The binder covered a patch of the YCII-related domain-containing protein from Oceanospirillales where two helical stretches meet a loop. One stretch presented histidine and tyrosine rings, the other was rich in glutamate, and the loop offered nonpolar side chains and exposed backbone.

The target sequence was: MRLACIFTDKIEMNEHRKMYGSDHLNYLKENNKEILIGGGFRDEVDGQFVGGMWILEVASFERATELIENDPYFVPELRSYKLKLWGKACDEPVVL

The starting design, a 64-residue minibinder, was: MTIEEFVKAFEEFMERVKKGEVKTGKSLYKIQKEFEKEYDTSDLDEYAVHMYFKIHAKKYLKKR

Folding the sequences together gives this model.
Amino acid sequence: MRLACIFTDKIEMNEHRKMYGSDHLNYLKENNKEILIGGGFRDEVDGQFVGGMWILEVASFERATELIENDPYFVPELRSYKLKLWGKACDEPVVL
Amino acid sequence: MTIEEFVKAFEEFMERVKKGEVKTGKSLYKIQKEFEKEYDTSDLDEYAVHMYFKIHAKKYLKKR
């Protein structure tokens, strides 16, 4: 199943990001068959990150939750998330 | 509880998890939540408790 995950972060998350950035990138790389793409949200081009988004291809919602909660970036008091089933509207491949 | 009490309780709890004596969810966070049902950590720093599980709990778990 394909899911979108939307992350919402408190401002205090930005210090945690600085400490665990390399661990987070390695985690995404290790799981890149299931975490198909991930990125951060900002409100301004030069602004701080306020959250993020993943697109996942996983067997279940439980597996998605496991991947999210085991991420070095996941700290429950700093980061919340929502999961939705997601579908690509057009068949043309995209390279970002 | 004190930090020393927490570390000892953590080790004892995670040995029980390793032996299959405690049922938990599949994430390190769900394992922490099961621990918090048995031990009152309310006077400890939440971030520190969460990070302690994230750093140290995995070595007690079988590979998936």
């Amino acid at each position: 199943m394909r899911l979108a995950c939307i992350f919402t972060d408190k401002i205090e998350m930005n210090e945690h990001r600085k400490m665990y950035g390399s661990d987070h990138l390695n985690y995404l790389k290790e799981n890149n068959k299931e975490i198909l793409i991930g990125g951060g949200f900002r409100d301004e081009v030069d602004g701080q990150f306020v959250g993020g988004m993943w697109i996942l291809e996983v067997a279940s919602f439980e597996r998605a939750t496991e991947l999210i909660e085991n991420d070095p970036y996941f700290v429950p008091e700093l980061r919340s998330y929502k999961l939705k089933l997601w579908g690509k509207a057009c068949d043309e491949p995209v390279v970002l | 509880m004190t930090i020393e009490e927490f570390v000892k309780a953590f080790e004892e709890f995670m040995e029980r998890v390793k032996k299959g004596e405690v049922k938990t969810g599949k994430s390190l966070y769900k394992i922490q939540k099961e621990f918090e049902k048995e031990y009152d950590t309310s006077d400890l720093d939440e971030y520190a408790v969460h990070m302690y599980f994230k750093i140290h709990a995995k070595k007690y778990l079988k590979k998936r």

Each step mutated the running best and was compared with it. All structures and effects described here were computed, with the predicted interface as the basis for comparison, and none was measured.

The first step, R64N, changed the binder's C-terminal arginine, which lay against the target's E66 and formed a salt bridge with it. Affinity was expected to stay about the same. The asparagine made no lasting contact, suggesting that this terminal charge pair contributed little at that stage. The starting design remained the running best.

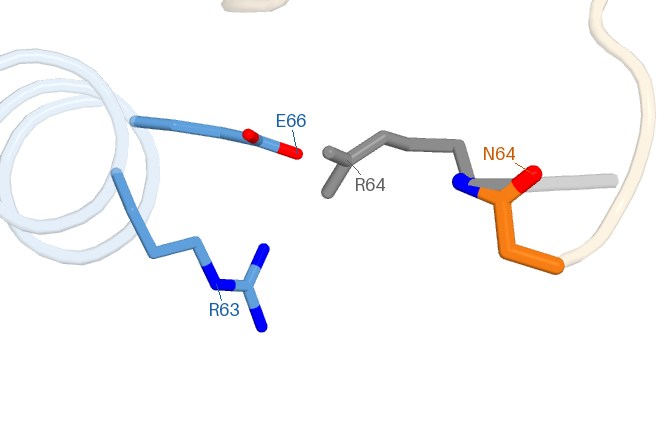
R64N near the target's R63 and E66, with the old side chain in gray, the new one in orange and target residues in blue. Throughout, dashed lines are the polar contacts of just the one model drawn; the text counts only contacts that most of the models share.

L28F altered a leucine in the binder's second helix whose backbone hydrogen-bonded to the target's N70. This mutation was expected to enhance affinity and was carried forward. Phenylalanine preserved the backbone bond and also rested against N70, so its broad ring probably added useful contact surface.

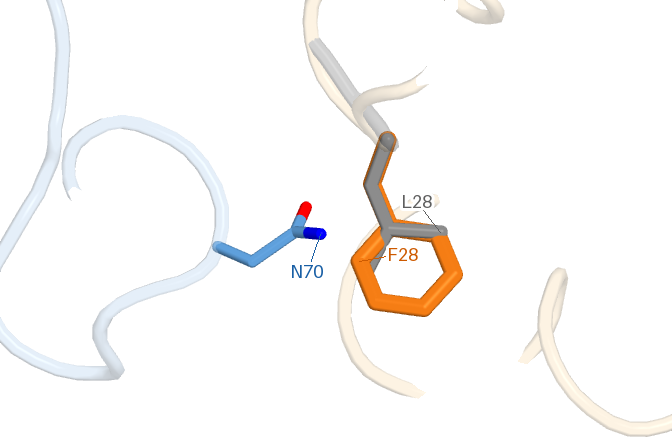
L28F beside the target's N70.

Next came F28M, Y29F and I55V together. The binder's F28 had engaged N70, its Y29 had leaned on the target's E69, F74 and P76, and its I55, in the third helix, had only grazed the target's Y20. The combination was expected to reduce affinity sharply and was dropped. No reliable bound structure emerged, and the loss could not be assigned to any one mutation.

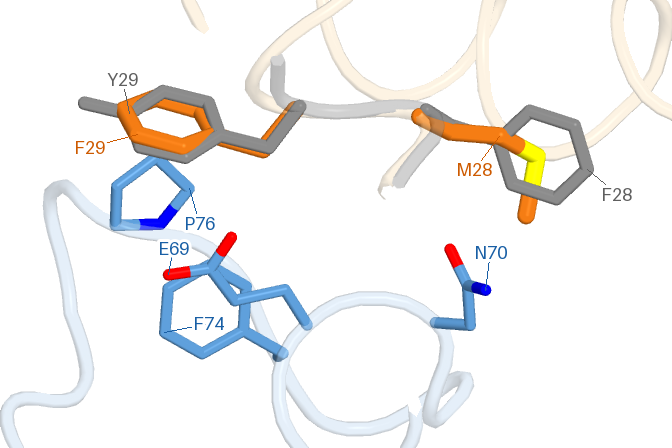
Y29F and F28M with the target's E69, N70, F74 and P76.

S27N changed the loop serine just before the binder's second helix, which touched and hydrogen-bonded to the target's E69. A large reduction in affinity was expected, so serine stayed. The binder's placement became uncertain, leaving no contacts to explain why another polar residue fared so poorly in this setting.

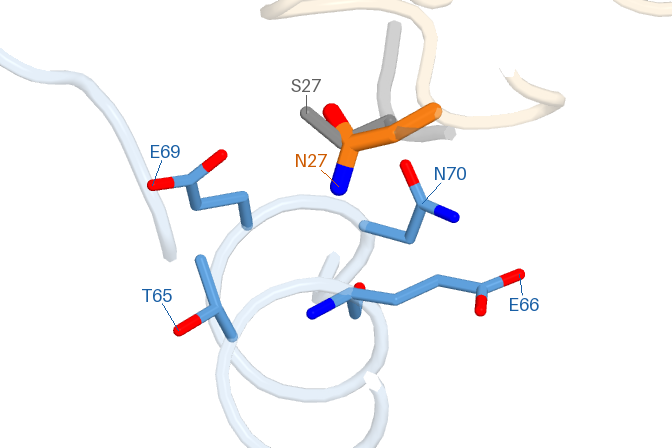
S27N, laid onto the earlier design's pose, with the target's T65, E66, E69 and N70.

Y47A removed a tyrosine from the binder's third helix that hydrogen-bonded to the target's H16 and nestled against H16, V75 and L78. It was expected to reduce affinity greatly and was set aside. The complex could no longer be modelled with confidence, plausibly because a methyl group supplies neither the ring's surface nor its hydroxyl.

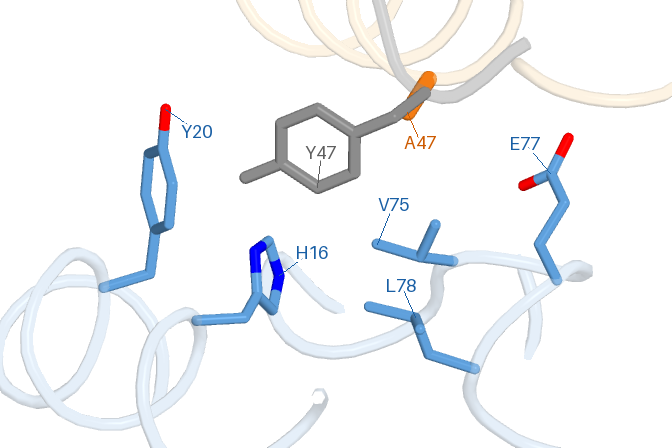
Y47A with the target's H16, Y20, V75, E77 and L78.

Y47H replaced the same tyrosine, with its contacts to H16, V75 and L78, by a smaller polar ring. This was expected to reduce affinity, and tyrosine was retained. Histidine touched only V75, while the binder's H50 lost contact with V75 and its M51 with H16. The shorter side chain probably could not span the site, loosening its neighbors as well.

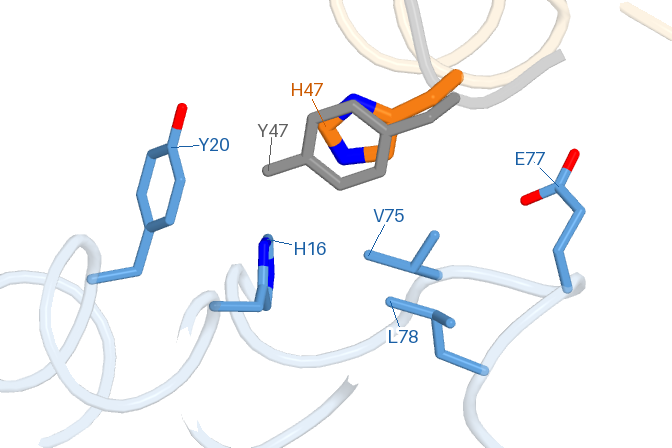
Y47H with the target's H16, Y20, V75, E77 and L78.

E46G acted on the adjacent binder position, where a glutamate sat against the target's E77, another negative charge. The step was expected to enhance affinity, making this design the running best. Glycine scarcely reached E77, and elsewhere the binder gained hydrogen bonds from its K26 backbone to N70 and from its K30 to T65. Relief of charge repulsion was the likely reason, even though glycine generally favors helices less than glutamate does.

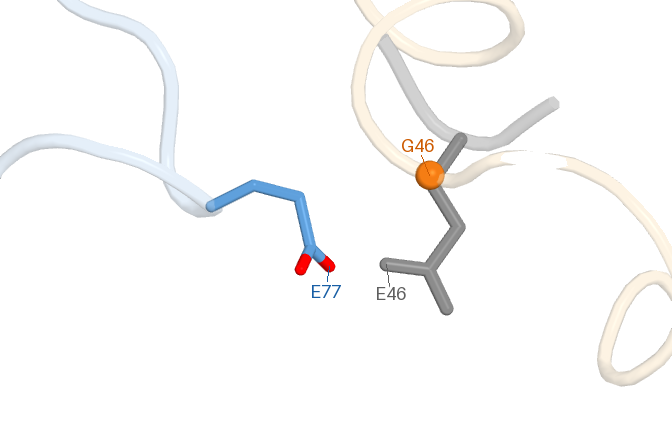
E46G beside the target's E77.

Y29I, K30N and Y47V were then combined. The binder's Y29 had contacted E69, F74 and P76, its K30 had bonded to T65 and formed a salt bridge with E69, and its Y47 had engaged H16, V75 and L78. Affinity was expected to fall steeply, and none was kept. There was no trustworthy pose to inspect. Losing Y47 might have sufficed, given the earlier steps, but its share was not isolated.

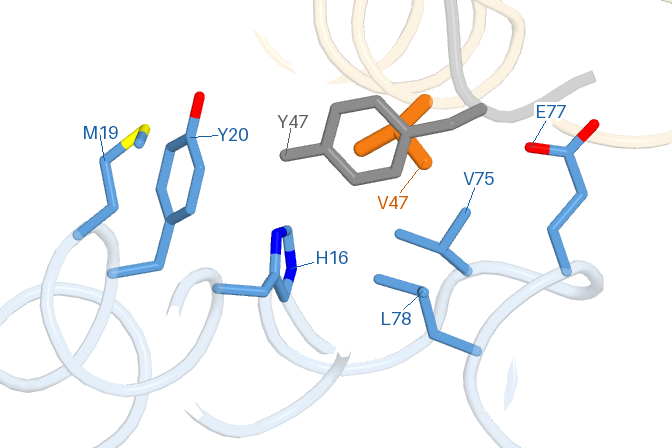
Y47V with the target's H16, M19, Y20, V75, E77 and L78.

K26F changed a binder loop lysine that lay against the target's E66 and bonded to N70 through its backbone. The mutation was expected to reduce affinity and was not adopted. Phenylalanine maintained both contacts, and the binder's R64 regained its salt bridge with E66, but the bond from K30 to T65 disappeared. That loss, or the removal of positive charge beside an acidic helix, may have tipped the balance.

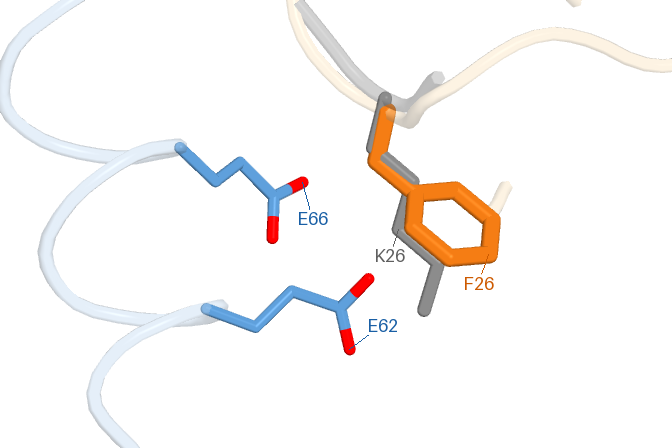
K26F with the target's E62 and E66.

The following step joined K26F, S27N and I55F. The binder's K26 had contacted E66 and N70, its S27 had bonded to E69, and its I55 had no persistent partner. Together they were expected to enhance affinity, and all three entered the running best.

F26 kept the backbone bond to N70, N27 bonded to E69 and touched E66, and F55 reached the target's Y20, D23 and P72. The binder's H50 also settled against F74, and its K54 against D71 and P72. In exchange, Y29 lost E69, K30 lost T65 and Y47 lost L78. The larger ring at 55 plausibly filled unused space and offset two mutations that had been unfavorable separately. However, I55F was never tested alone, and the earlier S27N design lacked E46G, so the credit belonged to the combination.

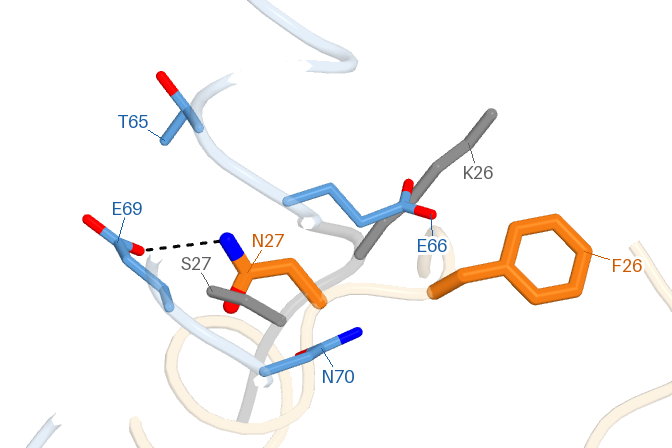
S27N and K26F with the target's T65, E66, E69 and N70.

N27L, F28T and Y47D replaced the binder residues that contacted E66 and E69, N70, and H16 and V75, respectively. This set was expected to reduce affinity severely and was discarded. The prediction gave no dependable arrangement of the two proteins. Leucine's side chain cannot hydrogen-bond and both rings were gone, so several causes were possible.

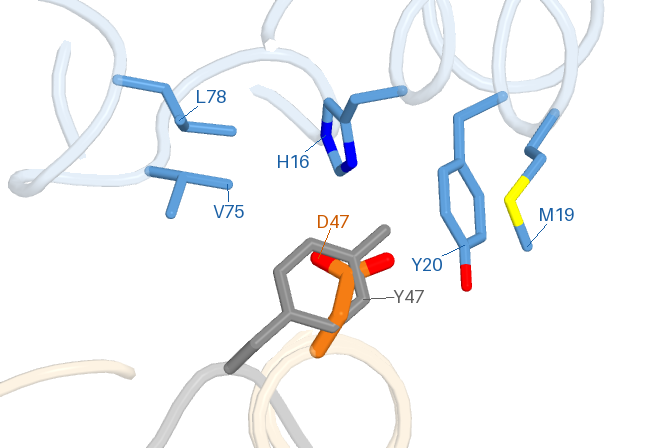
Y47D with the target's H16, M19, Y20, V75 and L78.

Another step combined Y29F, K30S and Y47N. By then the binder's Y29 rested on F74 and P76, its K30 only brushed T65 and E69, and its Y47 still held H16 and V75. A large drop in affinity was expected, and the running best stood. With the binding mode unresolved, Y47N was the main suspect, though only by analogy with the other changes there.

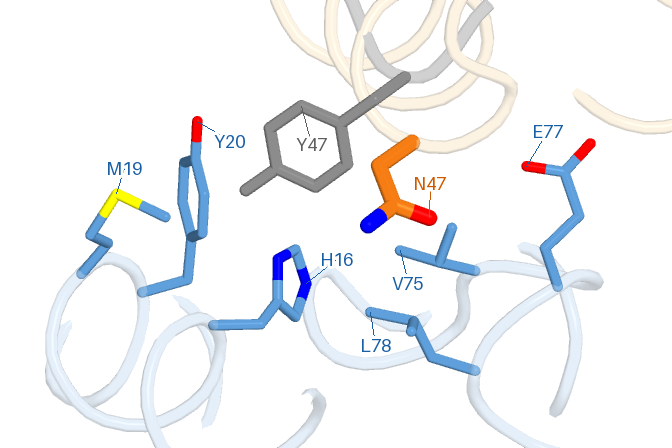
Y47N with the target's H16, M19, Y20, V75, E77 and L78.

Y29F was then tried alone, removing the hydroxyl from the binder ring that lay on the target's F74 and P76. It was expected to leave affinity essentially unchanged, so Y29 stayed. Phenylalanine made the same contacts, suggesting that the hydroxyl was dispensable and that this mutation alone did not account for the preceding loss.

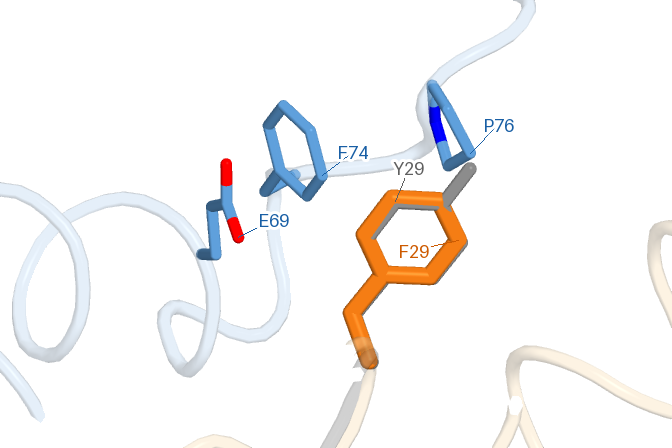
Y29F with the target's E69, F74 and P76.

Y47D, M51V and K54Y all fell in the binder's third helix. Y47 had engaged H16 and V75, and M51 had touched H16 and Y20. K54 had hydrogen-bonded to the backbone of E69, D71 and F74 while lying against N70, D71 and P72. The trio was expected to reduce affinity greatly and was rejected. No convincing pose remained. Tyrosine probably could not replace a lysine amine that donates to several backbone carbonyls, but the other mutations confounded that reading.

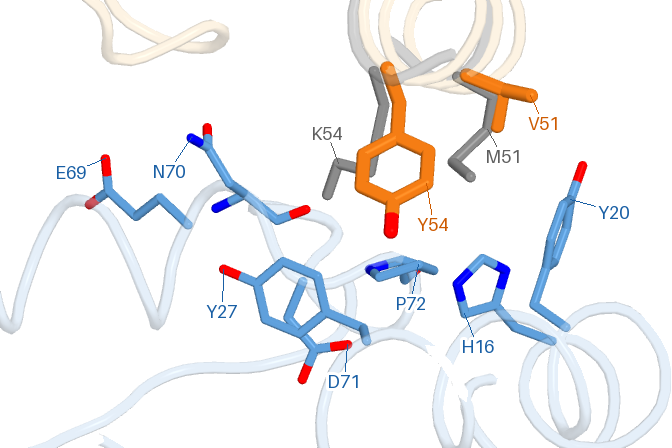
K54Y and M51V, laid onto the earlier design's pose, with the target's H16, Y20, Y27, E69, N70, D71 and P72.

F26S changed a binder residue whose only steady contact was its backbone bond to N70. Affinity was expected to decrease, and phenylalanine was kept. Serine preserved that bond and added one to E66, but the binder's R64 lost its contact with the target's R63 and its salt bridge with E66. The new hydrogen bond apparently did not make up for the disturbance nearby.

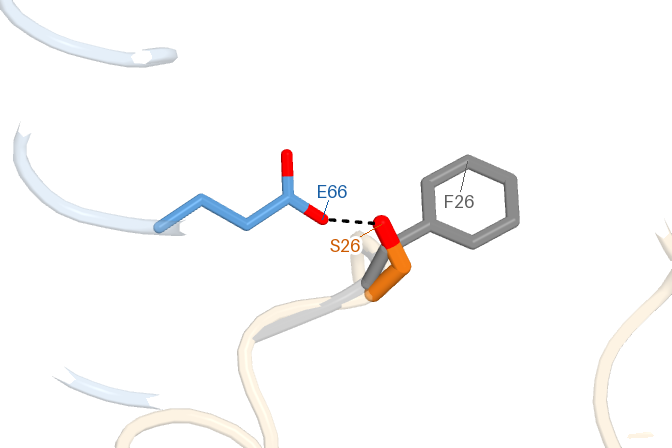
F26S beside the target's E66.

F28D put an acid in place of the binder ring that rested on N70 and bonded to it through the backbone. This was expected to reduce affinity markedly, so F28 remained. The binder had no well-defined position on the target. Losing the ring while adding negative charge near E69 was a likely cause.

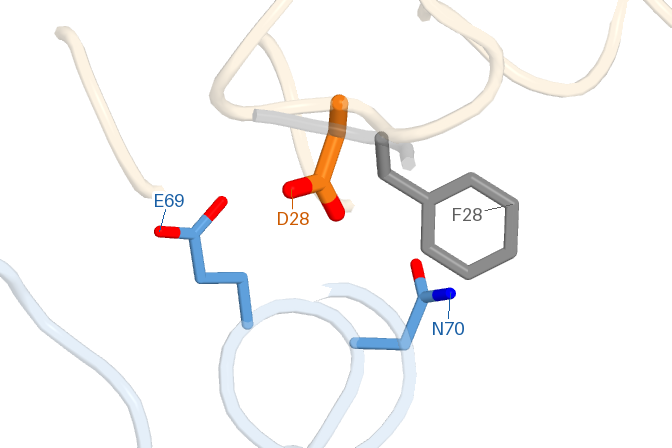
F28D with the target's E69 and N70.

R64D reversed the charge of the binder's terminal residue, which now touched the target's R63, a like charge, and formed a salt bridge with E66. The reversal was expected to reduce affinity and was not kept. Aspartate made no stable contact. Because asparagine had also lost contact earlier without a penalty, repulsion from the acidic helix may have mattered, although the surrounding design had changed too.

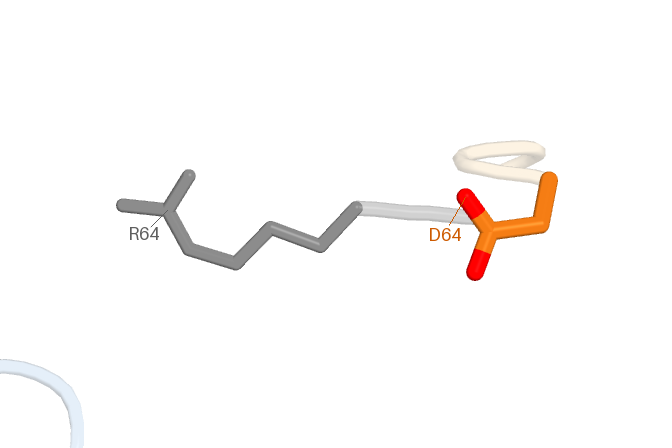
R64D, with the old binder laid onto the new pose and no target residue close enough to be drawn.

Y47F removed only the hydroxyl from the binder tyrosine that bonded to H16 and lay against H16 and V75. It was expected to reduce affinity drastically, and tyrosine stayed. The prediction could not place the binder reliably, pointing to an important role for the hydroxyl. Histidine had lost the H16 bond at a smaller cost in an earlier design, so polarity here may have mattered as well as that particular bond.

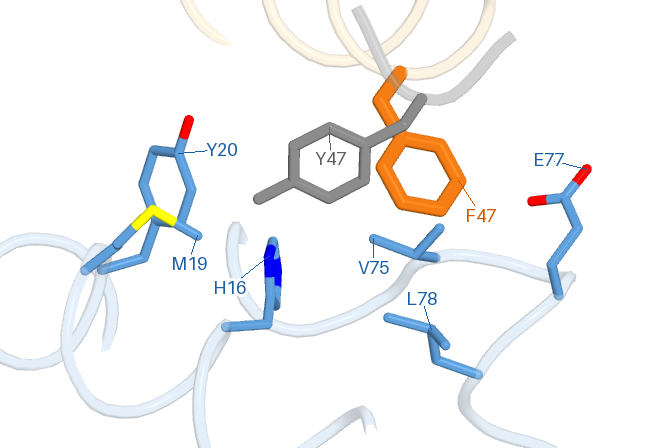
Y47F with the target's H16, M19, Y20, V75, E77 and L78.

The best design overall carried K26F, S27N, L28F, E46G and I55F. Its interface was predicted with confidence, and it was expected to have much higher affinity than the starting design.

Its sequence was: MTIEEFVKAFEEFMERVKKGEVKTGFNFYKIQKEFEKEYDTSDLDGYAVHMYFKFHAKKYLKKR

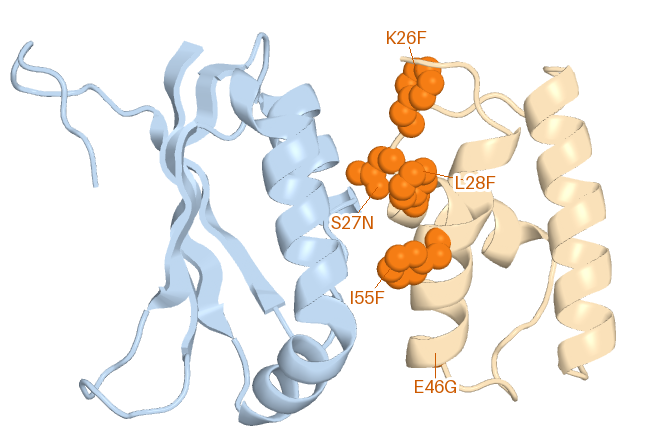
The whole final complex, with the target in pale blue, the binder in pale orange and the side chains that differ from the start as orange spheres.

For this target, the predictions favored above all a tyrosine at binder position 47, bonding to H16 and covering V75. They also favored phenylalanine at 28 against N70, and accepted either tyrosine or phenylalanine at 29 over F74 and P76. The best design placed H50 and K54 where they could hydrogen-bond to the target's backbone around the loop, M51 against H16 and Y20, and F55 across Y20, D23 and P72, although none of these was tested singly. Phenylalanine at 26 and asparagine at 27 were favored only in combination with F55. The predictions argued against replacing Y47, even conservatively, and against acidic side chains at binder positions 28, 46 and 64, which lay near the target's E69, E77 and E66, respectively.